# Mutating a nanobody against Gll1955

The target is the Gll1955 protein from Gloeobacter, or possibly one domain of it, and the binder is a nanobody of 126 residues.

Target sequence: MNAPPYSLAAKELANAEALQELIISLLVESLEEEQIDPEDIDLRQPLGSYGLSSVQALVLLGKLEKQVGFALSPTVLWNYPTIQALAGWLVEEIEAAAHRQEI

Starting nanobody: QVQLVESGGGLVQAGDSLRLSCAASGRTFSNRTIGWFRQALGKEREFVAVIIWILNKTYYTDSVKGRFTISRDNAKNTVYLQMNSLKPEDTAVYYCARPKLILPPDYSSPSEYEYWGQGTQVTVSS

The predicted pose of the binder on its target:
Amino acid sequence: MNAPPYSLAAKELANAEALQELIISLLVESLEEEQIDPEDIDLRQPLGSYGLSSVQALVLLGKLEKQVGFALSPTVLWNYPTIQALAGWLVEEIEAAAHRQEI
Amino acid sequence: QVQLVESGGGLVQAGDSLRLSCAASGRTFSNRTIGWFRQALGKEREFVAVIIWILNKTYYTDSVKGRFTISRDNAKNTVYLQMNSLKPEDTAVYYCARPKLILPPDYSSPSEYEYWGQGTQVTVSS
């Protein structure tokens, strides 16, 4: 008989502020050489404007995919190019995924 | 390169308190989840507490709830474990660790963690 491990529920990720902080953390990691202060990041500025290369953007997307637990189309960064837009879209996608598990 | 250094361990009597510190260097500040684990002699490393900064949440193993408190000081890039009402069964080497993922789904599993401190010994005599 195995007790369930302590784990985060999907609902805990369906929070725009938490997802914004997650994306900020990933962006800062991707741009380690620039040593950007997370507090200076503007949620409404396109991610590409921080000098993110195409390879770095795909790596960031892959890390985000692992974090949220479902596949993310490479086109997501074109459709939702700011932290605010991407986080807002992710909230909806996480909620949709959680709803499918309930059904 | 990420380095985690624990401090604050020592020999104390049952009922005493200790505060452990986990100081982070390098770019660990961008990954704000820090967990505490402990390993008693002859046992496997077990989960104690975790602070998940971006969710503003803390979690504890049942045996330490109400006695231990995990907290952070962002200005010092340091996470603390306040241990009150210590018992002999709390005797162990205490490790802080940073997970592979910023929001680890299984935050109690040592396998979710990639950077580990070298540990600090806590010994509680009866």

The target's site combines a loop, Pro5 to Leu8, with a helical surface. There, hydrophobic residues such as Leu13, Leu22 and Leu26 lie among several glutamates, Lys66 and Gln67.

Every structure and binding effect described here is computed, not measured. Numbering runs sequentially along each chain, without an antibody scheme. Each step mutates the current lead, the best design so far, and is compared with it.

## I52R/L55R/I102S/D106F

What happens when three hydrophobic contacts turn polar and an aspartate turns aromatic? In CDR2, Ile52 and Leu55 rest on the target's Leu8, with Leu55 also reaching Glu12. In CDR3, Ile102 covers target Leu22 and Leu26, while Asp106 grazes Tyr6 and Ser7.

The variant ranks lower and has no reliable predicted placement. Arginine and serine are probably poor partners for these leucines, though no single mutation can be blamed.

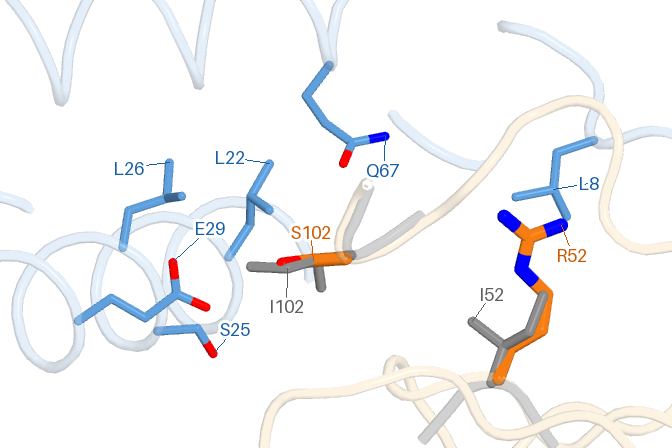
I102S and I52R, overlaid on the earlier pose near target Leu8, Leu22 and Leu26, with old side chains gray, new ones orange and target residues blue. These views use one predicted model apiece and draw its polar contacts as dashes; the text counts only contacts that most of the models share.

## L55S/Y107G

Can two large side chains shrink? The binder's Leu55 meets target Leu8 and Glu12, and Tyr107 in CDR3 lies along the target loop from Tyr6 to Leu8.

The modelled interface deteriorates, leaving the pose uncertain. Both mutations remove surface that covers the target, and glycine may also loosen CDR3.

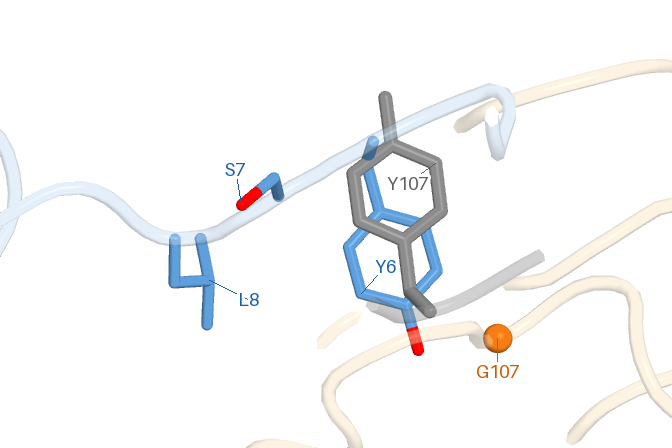
Y107G beside the target's Tyr6, Ser7 and Leu8.

## I102V

Does one methylene group matter in CDR3? Ile102 sits against the target's Leu22 and Leu26, and valine is a shorter version of the same branched shape.

The ranking is essentially unchanged, so the starting design stays. Val102 keeps target Leu22, loses Leu26 and makes a backbone hydrogen bond to Gln67. The binder's Arg98 gains a salt bridge to target Glu29. These gains and losses may simply cancel.

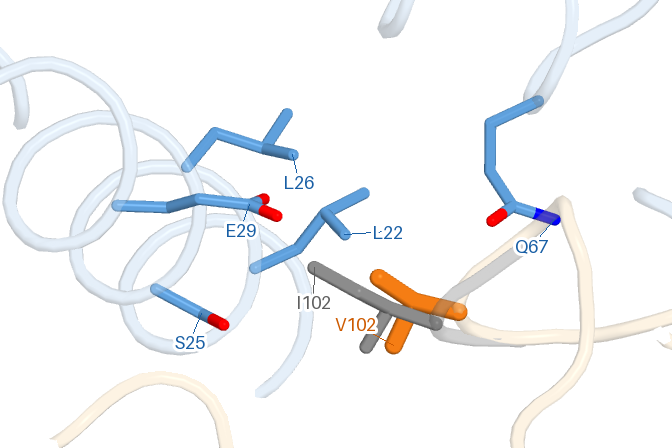
I102V with target Leu22, Leu26, Glu29 and Gln67.

## R27L/Y59L/I102V/P105L

How does that valine fare alongside three new leucines? Arg27 in CDR1 leans on target Glu32, Tyr59 in CDR2 on Leu8, and Ile102 on Leu22 and Leu26. Pro105 in CDR3 shares a backbone hydrogen bond with target Leu8.

The modelled interface improves, and all four mutations enter the current lead. Leu105 keeps the backbone bond and adds side-chain contact with target Leu8. Val102 reaches both helical leucines and bonds to Gln67, while Leu27 and Leu59 touch the target only lightly. Elsewhere, binder Thr28 meets target Val28, Arg98 pairs with target Glu29, and Ser108 bonds to the backbone of target Tyr6. CDR3 may be better seated, but the credit belongs to the group.

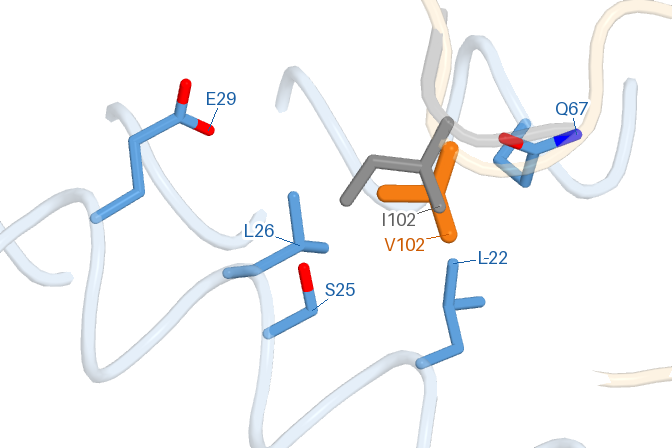
I102V among the target's Leu22, Ser25, Leu26 and Gln67.

## T28A/N31R/L103K/Y107F

What follows from adding two positive charges and removing two hydroxyls? In CDR1, Thr28 contacts target Val28 and Glu29, and Asn31 brushes Pro38. In CDR3, Leu103 lies against target Leu8 and Leu13 with its backbone bonded to Gln67, while Tyr107 lines the target loop.

This combination ranks lower, with no dependable pose. Placing a charged lysine among leucines is a plausible cost, although the other three mutations may contribute.

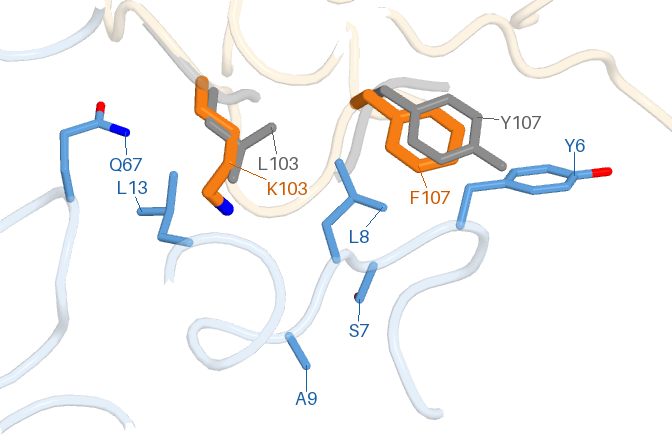
Y107F and L103K near target Tyr6, Leu8, Leu13 and Gln67.

## L101G/L103V

Can two CDR3 leucines be trimmed? Leu101 only skims the target's Gln67, whereas Leu103 bonds to it through the backbone and touches target Leu8 and Leu13.

The design falls to a lower rank, and its placement is unresolved. Valine may be too short to replace Leu103, and glycine may make this hydrogen-bonding stretch too flexible.

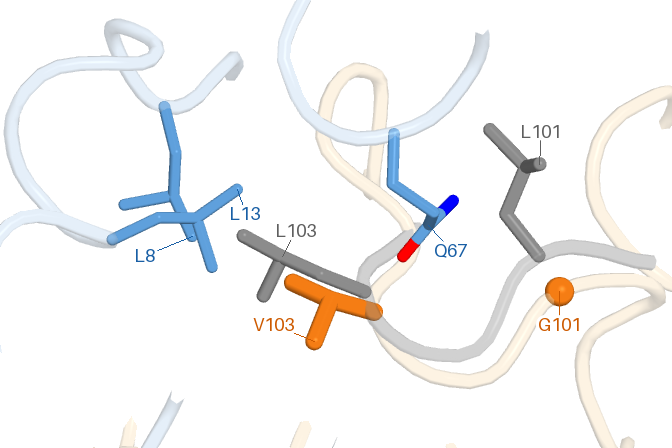
L103V and L101G with target Leu8, Leu13 and Gln67.

## R32Q/L55H

What if a charge and a leucine both give way to polar residues? Arg32 in CDR1 forms a salt bridge with the target's Glu29, and Leu55 rests against target Glu12.

The modelled interface deteriorates sharply, and no convincing pose emerges. Neutral glutamine cannot form the salt bridge, which is one likely cause. The histidine's share is unknown.

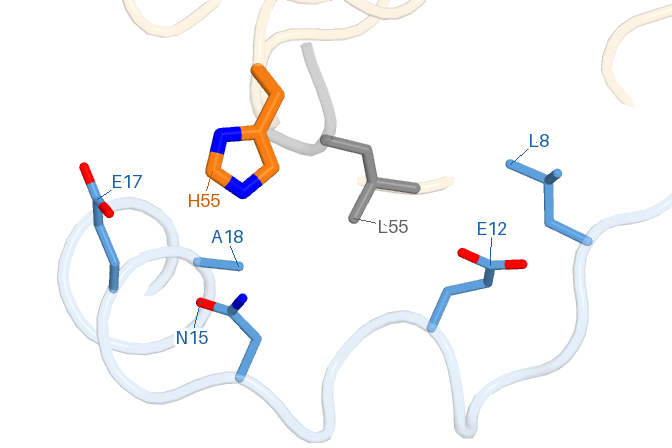
L55H, overlaid on the earlier pose, near target Leu8, Glu12 and Ala18.

## L27R

What does restoring the original arginine in CDR1 do? The binder's Leu27 has only glancing contact with target Gln35, Ile36 and Pro38.

The two designs rank about level, and Leu27 stays. Arg27 lies against target Gln35 and hydrogen-bonds to it, but an exposed bond at the rim probably adds little, since water competes for both partners.

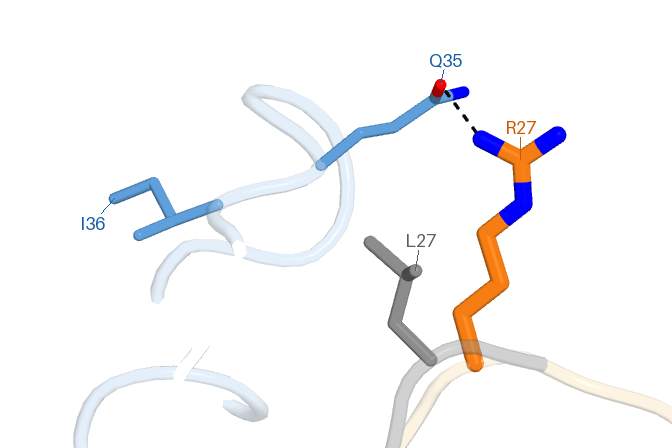
L27R beside the target's Gln35 and Ile36.

## L27R/R32K/L59Y/L105I

How do two reversions combine with two conservative swaps? Leu27 skirts the target around Gln35, and Leu59 grazes its Leu8. Arg32 pairs with target Glu29, while Leu105 holds target Leu8 by both backbone and side chain.

The result ranks lower and cannot be placed with confidence. Since L27R is neutral alone, suspicion falls on the others. Lysine has less reach than arginine, and isoleucine's branch could crowd the backbone bond.

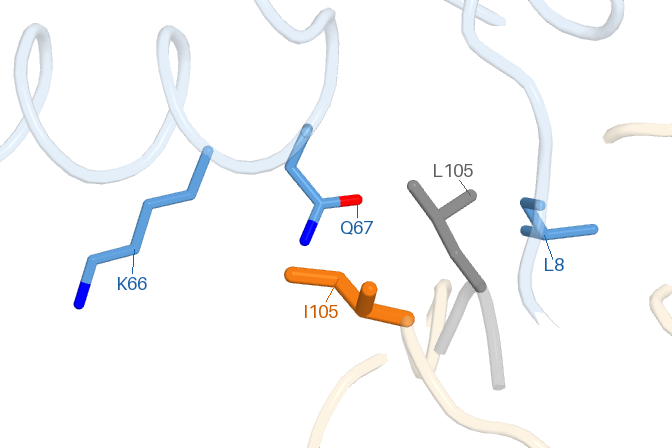
L105I with target Leu8, Lys66 and Gln67.

## L103F/L105T/D106E/S108H

Can CDR3 take four mutations at once? Leu103 contacts target Leu8, Leu13 and Gln67, and Leu105 grips Leu8. Asp106 lightly touches the target loop, where Ser108 meets Tyr6 and bonds to its backbone.

The variant ranks far lower, without a trustworthy pose. Rings at binder positions 103 and 108 may not fit, and threonine offers less hydrophobic surface than leucine, but these effects cannot be separated.

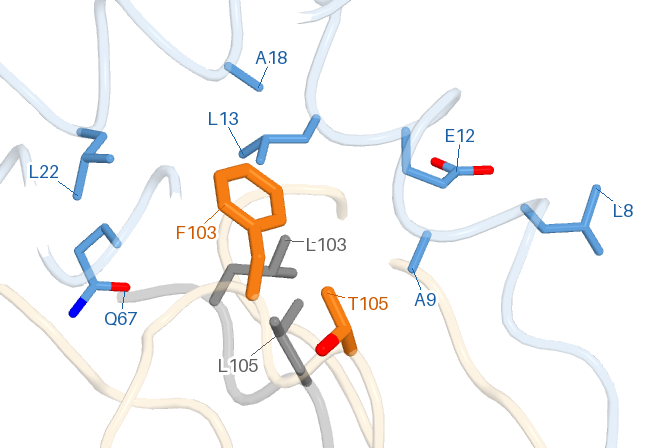
L103F and L105T near target Leu8, Leu13, Leu22 and Gln67.

## R32Y/W53Q/I54T/L101N

What about uncharged polar groups across all three CDRs? Arg32 pairs with target Glu29, and Ile54 rests on target Leu22. Trp53 and Leu101 just reach the target's Glu21 and Gln67, respectively.

A large deterioration of the modelled interface follows, and the binder finds no clear position. Losing a salt bridge together with hydrophobic cover for target Leu22 could account for it.

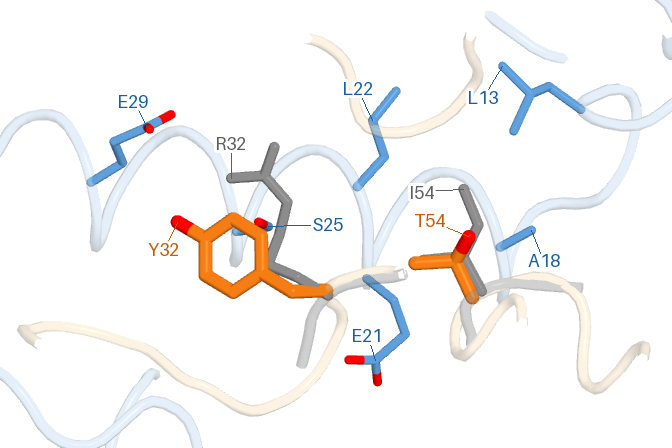
I54T and R32Y, overlaid on the earlier pose, by target Glu21, Leu22 and Glu29.

## F29Q/I52S

What if a hydrophobic residue turns polar in both CDR1 and CDR2? The binder's Phe29 has no consistent contact with the target, while Ile52 touches target Leu8.

This pair ranks higher and joins the current lead. Neither new residue contacts the target consistently, but others shift. Binder Ile54, Lys57 and Leu59 gain contact with target Ala18, Glu12 and Tyr6, respectively, while Thr28, Leu103 and Leu105 lose packing against target Val28, Leu13 and Leu8. The benefit may be indirect, with the loops settling differently, and cannot be assigned to either mutation.

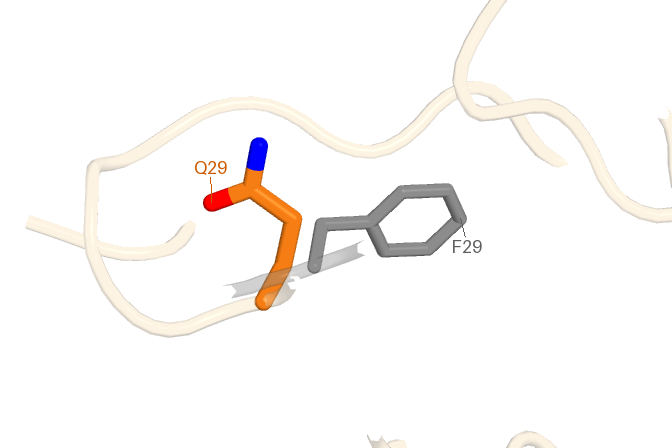
F29Q, with no target residue close enough to be drawn.

## L27R/R32K/L101V/V102I

Do mostly like-for-like swaps matter in this arrangement? Leu27 now touches target Glu32, and Arg32 bonds to both Ser25 and Glu29. Leu101 lies on target Lys66 and Gln67, while Val102 contacts Leu22, Ser25 and Leu26 and bonds to Gln67.

The ranking drops far lower, and the pose is indeterminate. Lysine may miss arginine's two partners, and a shorter residue at binder position 101 may lose contact with the target.

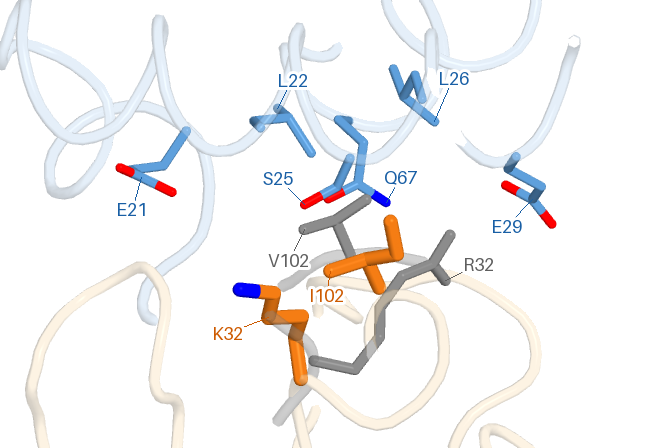
V102I and R32K near target Leu22, Ser25, Leu26 and Glu29.

## W53Y

What does a smaller aromatic ring do in CDR2? Trp53 makes only marginal contact with the target's Glu21.

The modelled interface improves, so Tyr53 is carried into the current lead. It has no persistent target contact, and binder Lys57 and Tyr107 lose packing against target Glu12 and Leu8, respectively. The mutation alone is responsible, but the contacts do not explain the gain.

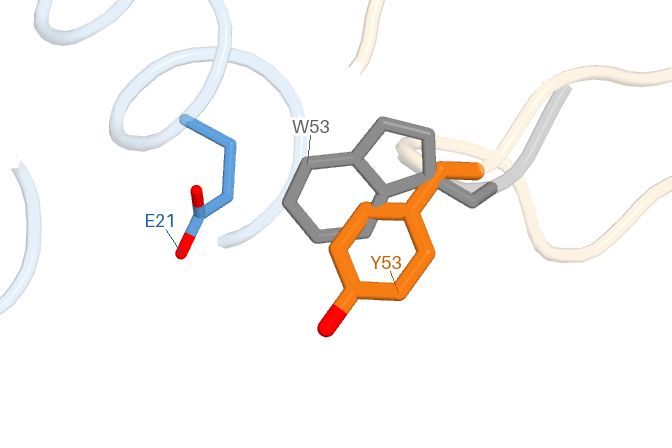
W53Y beside the target's Glu21.

## R32K/V102I

How do these two swaps behave without companions? Arg32 hydrogen-bonds to target Ser25 and pairs with Glu29. Val102 touches target Leu22, Ser25 and Leu26, with its backbone bonded to Gln67.

Together they rank lower. Ile102 keeps all of valine's contacts, but Lys32 loses both bonds and merely brushes target Ser25. Binder Ile54 also loses target Leu22, while Tyr107 regains target Leu8. Lysine is the likelier cause, since it lacks arginine's broad guanidinium group and the two residues at position 102 rank alike in the earlier single swap.

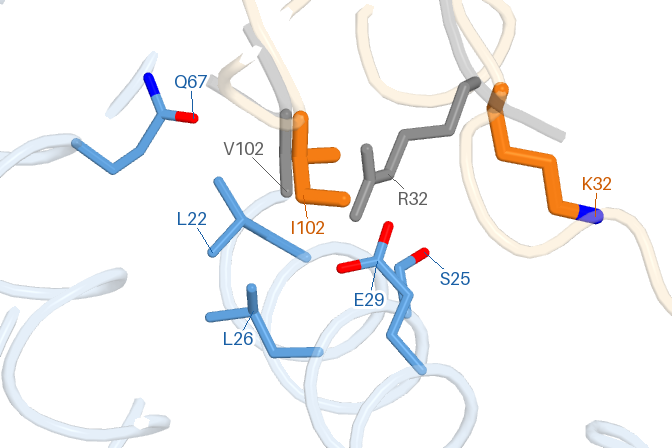
V102I and R32K with target Leu22, Ser25, Glu29 and Gln67.

## L27D/S30D/L105M/S108T

What comes of two aspartates in CDR1 and two modest CDR3 changes? Leu27 contacts target Glu32, and Ser30 has no regular partner. Leu105 shares its backbone bond with target Leu8, and Ser108 sits against target Tyr6.

The modelled interface deteriorates greatly, with no credible placement. Repulsion from the target's Glu29 and Glu32 is a reasonable inference, though the CDR3 mutations may also matter.

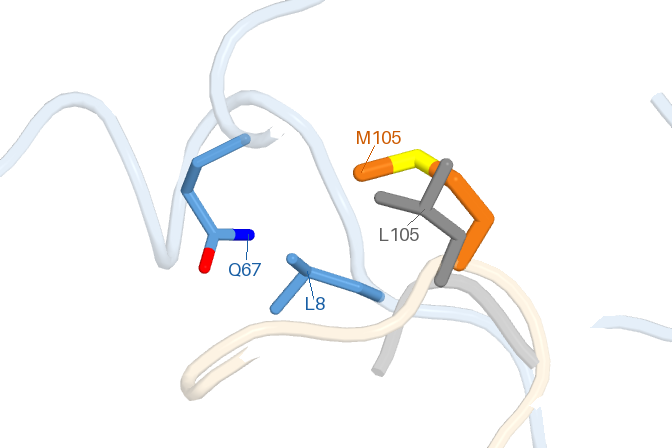
L105M, overlaid on the earlier pose, near target Leu8 and Gln67.

## The resulting design

Which design ranks highest overall? It carries R27L/F29Q/I52S/W53Y/Y59L/I102V/P105L and ranks far higher than the start, with moderate confidence in its predicted interface.

Final nanobody: QVQLVESGGGLVQAGDSLRLSCAASGLTQSNRTIGWFRQALGKEREFVAVISYILNKTLYTDSVKGRFTISRDNAKNTVYLQMNSLKPEDTAVYYCARPKLVLPLDYSSPSEYEYWGQGTQVTVSS

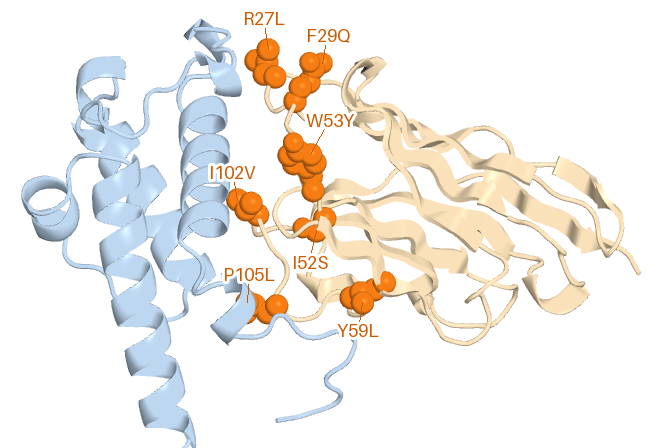
The whole final complex, with the target pale blue, the binder pale orange and side chains that differ from the start as orange spheres.

## What does this target want from a binder?

The predictions favor a hydrophobic CDR3 that also bonds through its backbone. Binder Val102 and Leu103 cover target Leu22 and bond to Gln67, with Val102 reaching Leu26 and Leu101 resting on Lys66 and Gln67. Leu105 and Tyr107 pair with the backbone of target Leu8 and Tyr6. Binder Phe47, Leu59, Tyr107 and Ser108 surround that tyrosine, and Tyr60 adds a backbone bond to it.

On the helical surface, the models favor arginine at binder position 32, serving target Ser25 and Glu29, and aliphatic residues at 54 and 55, against Leu22 and Glu12. Binder Lys57 also forms a salt bridge to Glu12 in the final model. Position 27 accepts leucine or arginine, 102 appears to accept valine or isoleucine, and Gln29, Ser52 and Tyr53 serve without steady contact.

The predictions argue against replacing Arg32, even with lysine, against shrinking or charging the main hydrophobic contacts, and against acidic residues in CDR1. These cautions come from mutations made in groups, so each remains an inference.